# Fitting a minibinder to a winged helix-turn-helix protein

How do you cover oily side chains while satisfying the charged groups right beside them? That is the problem posed by this largely helical site on the S-adenosylmethionine-dependent methyltransferase Rv2258c-like winged HTH domain-containing protein, where methionine, leucine and aromatic rings lie among glutamates and arginines.

Target sequence: MDAKKVEACVDRLFNAMNAGMSCLNLYVGHRLGLFQALADAGSATSHDISHRAGTVERYVREWLECMTAGRYLTHDADSELLSLPEEHTAALLAPDSPSSAIGVMGWVPSFASVAVLPIENPQSRFYRLNP

Starting binder, 82 residues: SERLRNLKEIVKTPRDAFAVRMQAFENLAIGPEGDDQVDDNDPDVQELRRLGRELFATSDPKLAGELLPKVVELIIKVMKVN

Modelled complex:
Amino acid sequence: MDAKKVEACVDRLFNAMNAGMSCLNLYVGHRLGLFQALADAGSATSHDISHRAGTVERYVREWLECMTAGRYLTHDADSELLSLPEEHTAALLAPDSPSSAIGVMGWVPSFASVAVLPIENPQSRFYRLNP
Amino acid sequence: SERLRNLKEIVKTPRDAFAVRMQAFENLAIGPEGDDQVDDNDPDVQELRRLGRELFATSDPKLAGELLPKVVELIIKVMKVN
Repeated sequence: MDAKKVEACVDRLFNAMNAGMSCLNLYVGHRLGLFQALADAGSATSHDISHRAGTVERYVREWLECMTAGRYLTHDADSELLSLPEEHTAALLAPDSPSSAIGVMGWVPSFASVAVLPIENPQSRFYRLNP
Repeated sequence: SERLRNLKEIVKTPRDAFAVRMQAFENLAIGPEGDDQVDDNDPDVQELRRLGRELFATSDPKLAGELLPKVVELIIKVMKVN
């Protein structure tokens, strides 16, 4: 039993769960127009962003924390301004953005509830997605 | 917020990043009562909190899969200004 190999696998597990959480928050952000509000504002407070998007600031505040932790946004502690870097705006909001698939990713947990995959058949999908 | 100001010091490992994300999601779904921006008597807020608490309490992946999409759609609904 190599403890370093166990820890590396645990880190991979947390990174997978982090990606899943990011998909949920990206979905919320797209549904509420929060990325567009950030792009339009340039740099803005949580109150400015929520006002632009017609959303309740208390909840946007939590969303902003998650997005900043995921490094999608930058936060200046002195001014409390949040911004969406120009490169991130292009990646998230371009017509050919990978975010066009995020609607499907927002339904991944729903697939789990109605299409519980048998553990005894773990090969069914992952081997077809091998890069 | 205090967590925004200190994120670089808090998030050093994948486990830490997950803990921050889970706390933010829990705050989004459940959140403290008595916030003056949130109507604690709104039926959608009450339902969101009920389902959110159940989601965070369960270890059953089937139940979690049933609850999560409902929680997400309620989050979207309550985040919009009426």

Each round mutates the parent sequence, the best binder so far. Every structure, gain, loss and neutral result here is a computational estimate rather than a measurement.

## Round 1: tyrosine in place of Val78

Val78, in the binder's fourth helix, rests against target Tyr59. Could tyrosine give a tighter hold?

Prediction: No, a looser hold, so valine stays.

The ring still meets target Tyr59, but contacts shift elsewhere: binder Ile76 and Met79 lose target Val28, while binder Phe25 and Val72 gain target Leu24. The extra bulk may disturb the neighboring fit.

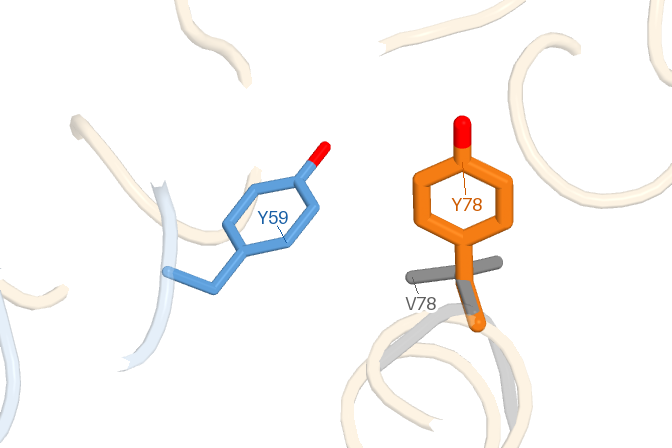
Tyrosine (orange) in place of Val78 (gray, overlaid), beside target Tyr59 (blue). Each close-up shows one of several predicted models, with close polar atoms joined by dashes; the text follows the consensus of the predictions, so the two can differ.

## Round 2: serine in place of Lys80

Lys80, in the binder's tail, leans on target Leu32. With serine there, how well does it bind?

Prediction: Probably about as well as before, and lysine stays.

Serine only grazes target Leu32 and Gly54, suggesting that the longer side chain contributes little.

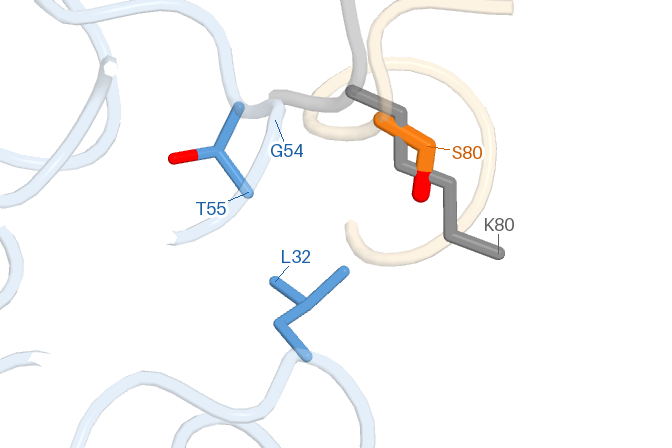
Serine in place of Lys80, with target Leu32, Gly54 and Thr55.

## Round 3: glutamine in place of Glu66

Glu66, in the binder's fourth helix, has no lasting target contact. Would glutamine leave binding unaffected?

Prediction: Yes, essentially unaffected. The parent sequence stands.

Glutamine finds no partner either, so this charge seems unimportant.

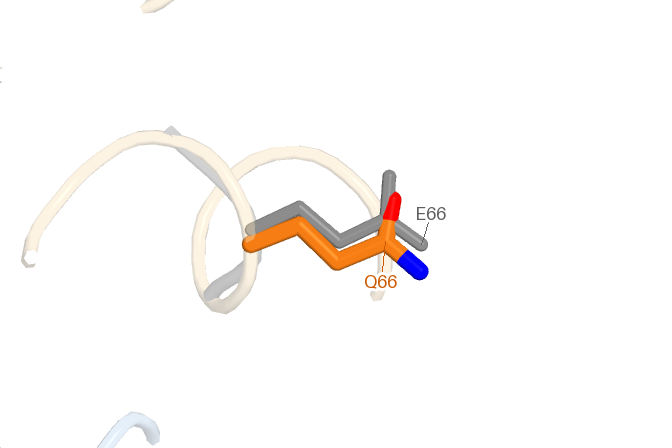
Glutamine in place of Glu66, overlaid, with no target residue close enough to show.

## Round 4: arginine in place of Ser1, methionine in place of Val38

Binder Ser1 makes a backbone hydrogen bond with target Glu80, and binder loop residue Val38 touches target Arg58 and Tyr59. Could these mutations tighten the hold?

Prediction: No, the hold stays similar. Neither is kept.

Arginine has no steady partner and methionine retains only target Tyr59, losses that appear tolerable.

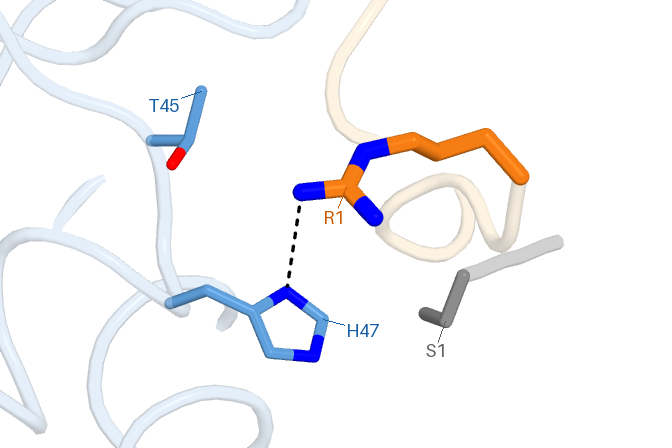
Arginine in place of Ser1, overlaid, with target Thr45 and His47.

## Round 5: glutamine in place of Ala17

Ala17, in the binder's second helix, brushes target Asn18. After a switch to glutamine, how well does it bind?

Prediction: Probably better than before. Gln17 joins the parent sequence.

Glutamine also only brushes target Asn18, so the contacts do not explain the gain.

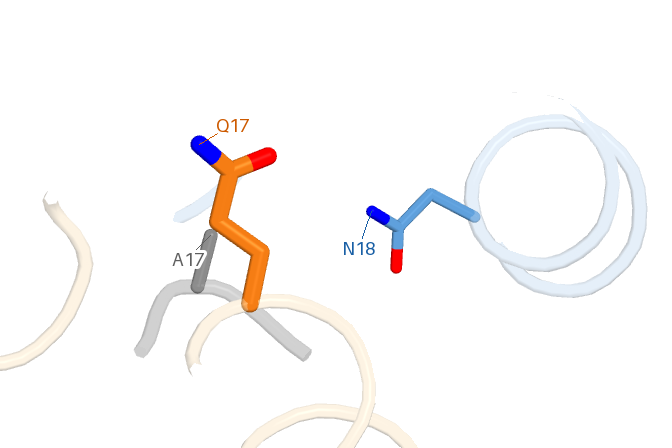
Glutamine in place of Ala17, beside target Asn18.

## Round 6: lysine in place of Glu26

Glu26, in the binder's second helix, forms a salt bridge with target Arg128. Is it true that lysine would leave binding unaffected?

Prediction: Yes, essentially unaffected. Glutamate stays.

The bridge disappears, while binder Pro32 gains contact with target Arg58. Salt bridges compete with water, which may make this one worth little.

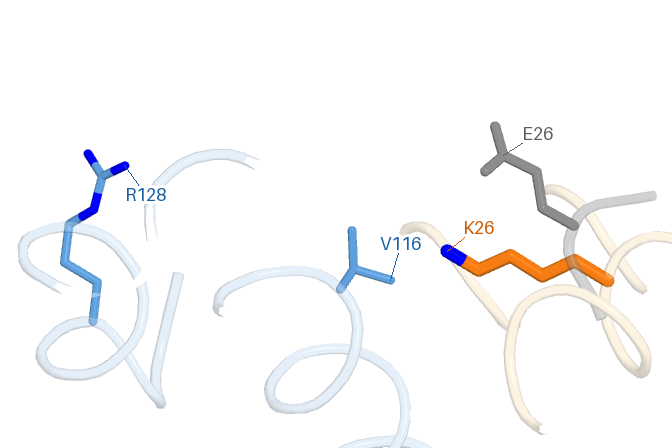
Lysine in place of Glu26, with target Val116 and Arg128.

## Round 7: tyrosine in place of Phe25, arginine in place of Asp35

Phe25, in the binder's second helix, lies against target Met21, while binder loop residue Asp35 forms a salt bridge with target Arg58. Could this pair strengthen the grip?

Prediction: No, the grip loosens. Both are dropped.

Tyrosine touches target Met21 and Leu24, and arginine puts a positive charge beside target Arg58. Repulsion is a plausible cause, though neither mutation is tested alone.

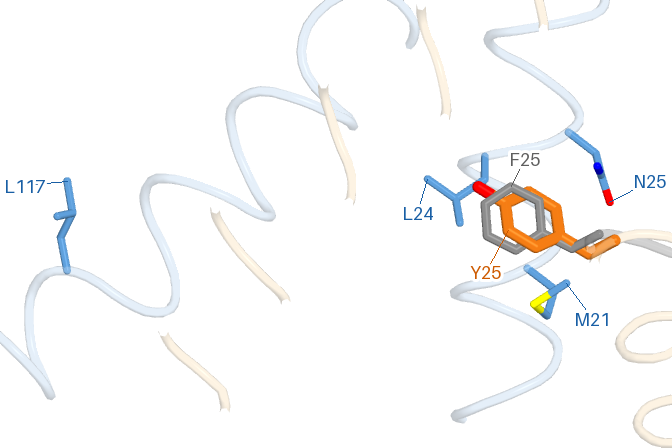
Tyrosine in place of Phe25, with target Met21, Leu24, Asn25 and Leu117.

## Round 8: valine in place of Ala57

Ala57, in the binder's third helix, makes no steady target contact. With valine there, how does binding fare?

Prediction: Probably much as before. Alanine remains.

Valine does not engage the target either, which likely explains the indifference.

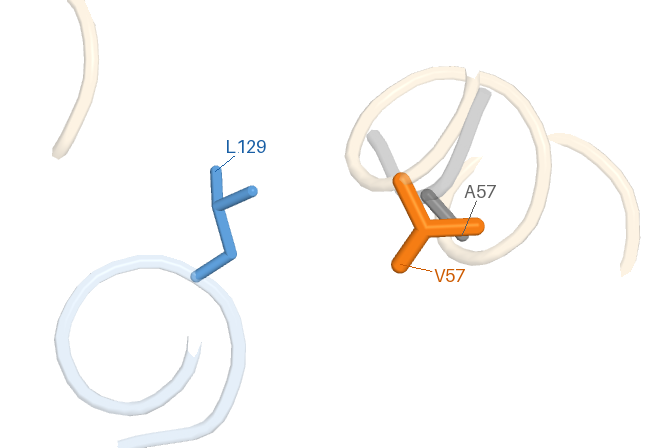
Valine in place of Ala57, overlaid, with target Leu129.

## Round 9: methionine in place of Val20

Val20, in the binder's second helix, touches target Ala69. Would methionine leave binding unchanged?

Prediction: Yes, essentially unchanged. Valine stays.

Methionine meets target Cys66 instead, apparently trading one nonpolar contact for a comparable one.

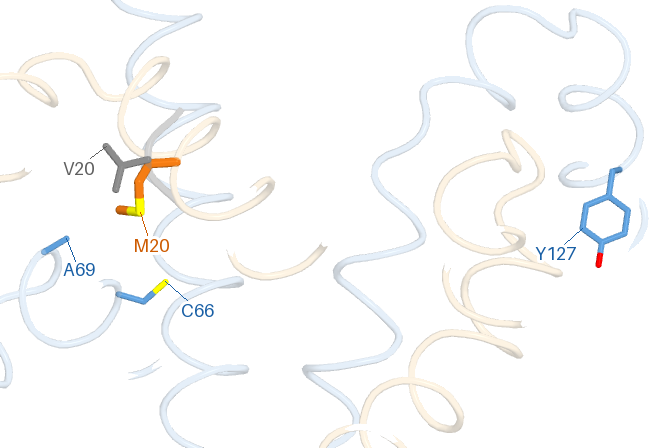
Methionine in place of Val20, with target Cys66, Ala69 and Tyr127.

## Round 10: glutamine in place of Arg21, threonine in place of Gly65

Arg21, in the binder's second helix, hydrogen-bonds to target Asn18 and Ser22 and rests on target Met21. Gly65, in its fourth helix, skims target Ala112 and Ser113. Could these mutations give a tighter hold?

Prediction: Yes, a tighter hold. Both enter the parent sequence.

Glutamine gives up those hydrogen bonds and nestles against target Met21 and Cys66, while threonine reaches target Pro109. A shorter, neutral residue may suit the partly oily surroundings of binder position 21, but this round cannot divide the credit.

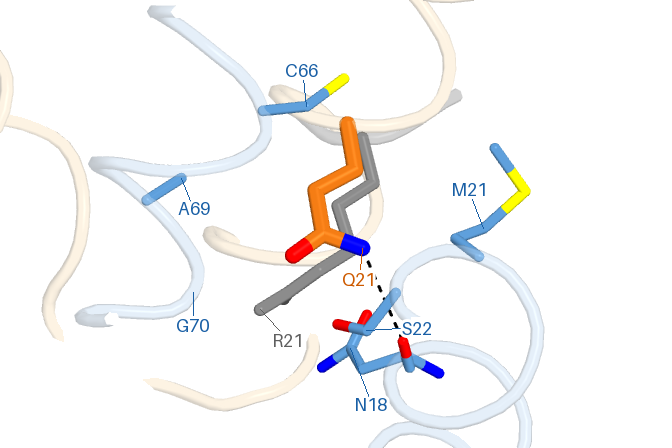
Glutamine in place of Arg21, with target residues including Asn18, Met21, Ser22 and Cys66.

## Round 11: tryptophan in place of Asp60, serine in place of Ile76

Binder loop residue Asp60 has no steady target partner. Ile76, in the binder's fourth helix, sits among target Tyr27, Val28, Arg31 and Leu32. After both mutations, how well does it bind?

Prediction: Probably far less well. Neither is kept.

Serine scarcely reaches that patch, and tryptophan makes no lasting contact. Lost hydrophobic packing is the likeliest cause, although tryptophan may contribute.

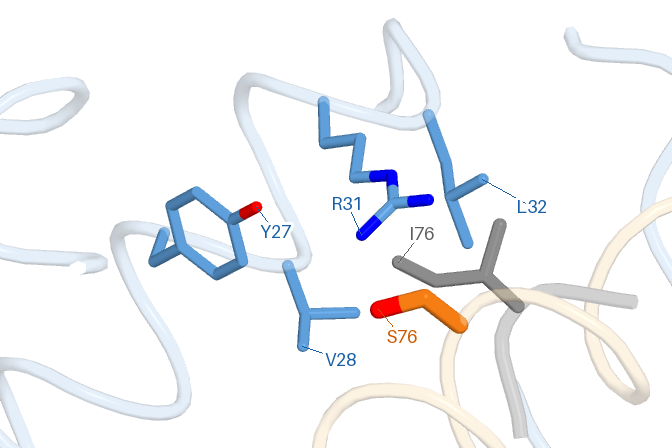
Serine in place of Ile76, with target Tyr27, Val28, Arg31 and Leu32.

## Round 12: alanine in place of Pro61, glycine in place of Thr65

In the binder's fourth helix, Pro61 lacks a steady target contact and Thr65 touches target Pro109. Would this pair leave binding unaffected?

Prediction: Yes, essentially unaffected. The parent sequence stands.

Alanine gains no partner and glycine merely grazes target Ser110, hinting that the threonine contact is dispensable.

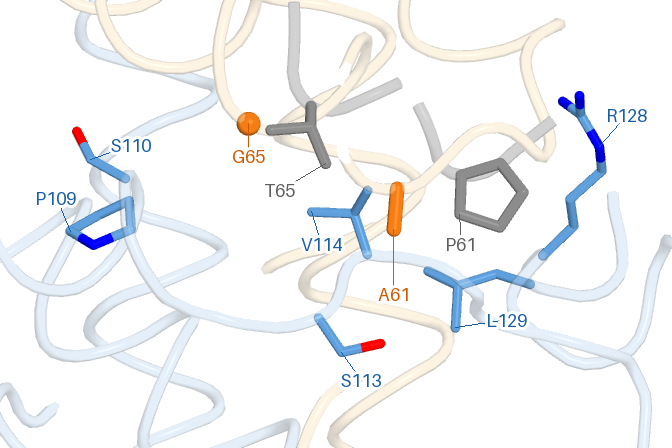
Glycine in place of Thr65 and alanine in place of Pro61, with target residues including Pro109, Ser110 and Arg128.

## Round 13: phenylalanine in place of Arg3, glutamate in place of Phe18

Arg3, in the binder's first helix, forms salt bridges with target Glu62 and Glu65. Phe18, in its second, lies against target Phe14 and Met17 and makes a backbone hydrogen bond with target Asn18. Could these mutations tighten the hold?

Prediction: No, a looser hold. Both are dropped.

The binder shifts position. Phenylalanine meets target Ser46, Arg61, Leu64 and Glu65, while glutamate only skims target Asn15 and Asn18. Losing the salt bridges, the aromatic packing or both could be responsible.

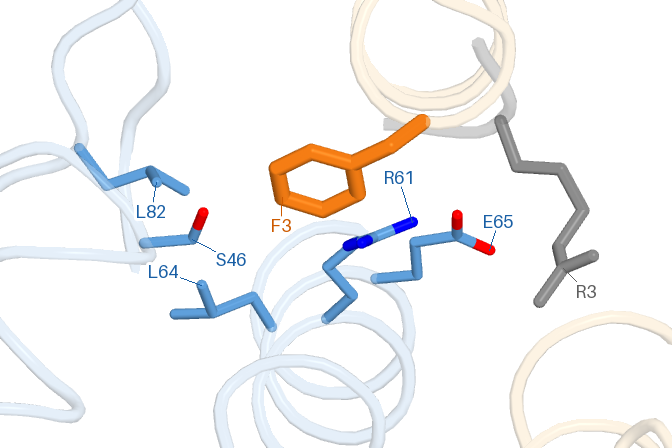
Phenylalanine in place of Arg3, overlaid, with target Ser46, Arg61, Leu64, Glu65 and Leu82.

## Round 14: isoleucine in place of Val38, glycine in place of Thr65

Binder Val38 touches target Arg58 and Tyr59, and binder Thr65 touches target Pro109. With both replaced, how well does it bind?

Prediction: Probably about as well as before. Neither carries forward.

Isoleucine keeps valine's partners, while glycine only brushes target Pro109 and Ala112. Threonine again looks dispensable.

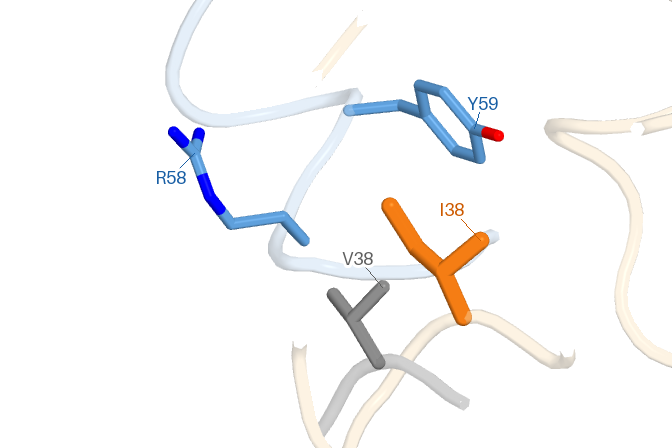
Isoleucine in place of Val38, with target Arg58 and Tyr59.

## Round 15: isoleucine in place of Val38

Binder Val38 still rests against target Arg58 and Tyr59. Would isoleucine alone leave binding unaffected?

Prediction: Yes, essentially unaffected. Valine stays.

Isoleucine meets the same partners. This design differs from the previous one only at position 65, and their similar outcomes point indirectly to binder Gln21 as the source of round 10's gain.

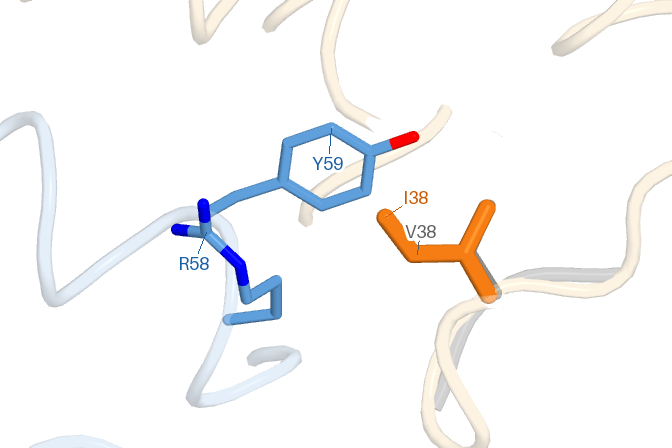
Isoleucine in place of Val38, beside target Arg58 and Tyr59.

## Round 16: alanine in place of Leu7, glycine in place of Lys8

In the binder's first helix, Leu7 rests on target Thr68 and Lys8 has no lasting target partner. Could these mutations give a tighter hold?

Prediction: No, the hold stays similar. Neither is kept.

Alanine touches target Thr68 and Ala69, and the backbone at binder positions 7, 8 and 11 hydrogen-bonds to target Arg71. Meanwhile, binder Ser1 loses a hydrogen bond to target Glu65 and binder Leu4 loses contact with target Thr68, so gains and losses may cancel.

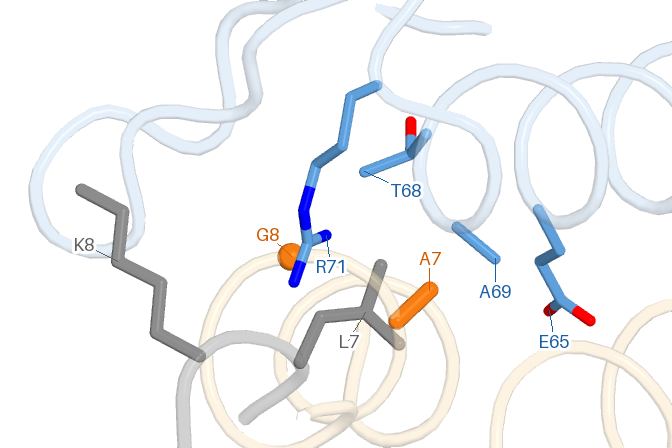
Alanine in place of Leu7 and glycine in place of Lys8, with target Glu65, Thr68, Ala69 and Arg71.

## Glutamine in place of Ala17 and Arg21, threonine in place of Gly65

The best design comes from round 10. It carries these three mutations and is predicted to be far better than the starting binder.

Final sequence: SERLRNLKEIVKTPRDQFAVQMQAFENLAIGPEGDDQVDDNDPDVQELRRLGRELFATSDPKLATELLPKVVELIIKVMKVN

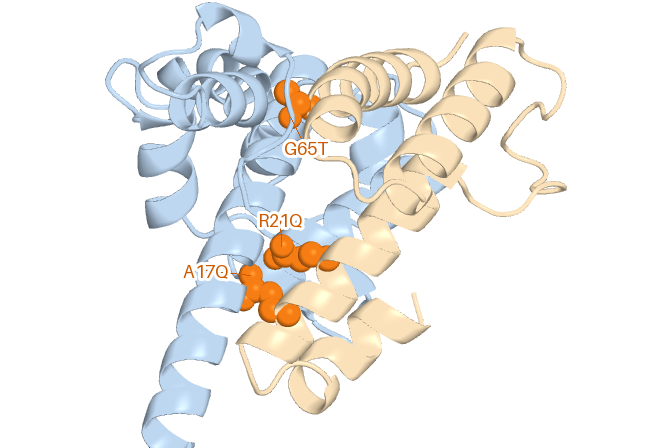
The final complex, with the target pale blue, the binder pale orange and the mutated side chains as orange spheres.

## What this target wants

The predictions favor hydrophobic side chains on the target's oily patches: binder Ile76 against target Tyr27, Val28 and Leu32, and binder Phe18 against target Phe14 and Met17. They also favor complementary charges, with binder Asp35 facing target Arg58 and binder Arg3 facing target Glu62 and Glu65. All four preferences are inferred from paired mutations. Binder Leu4 and Met79 add nonpolar packing and binder Gln37 and Glu73 add polar contacts, though none is varied.

Near target Asn18 and Met21, the predictions favor neutral glutamine at binder position 17 and probably at 21. Binder positions 7, 8, 20, 26, 38, 65 and 80 tolerate the alternatives tried.

The models prefer compact valine to tyrosine at binder position 78. More tentatively, they advise against a small polar residue at 76, a positive charge at 35, an acid at 18 and losing the positive charge at 3.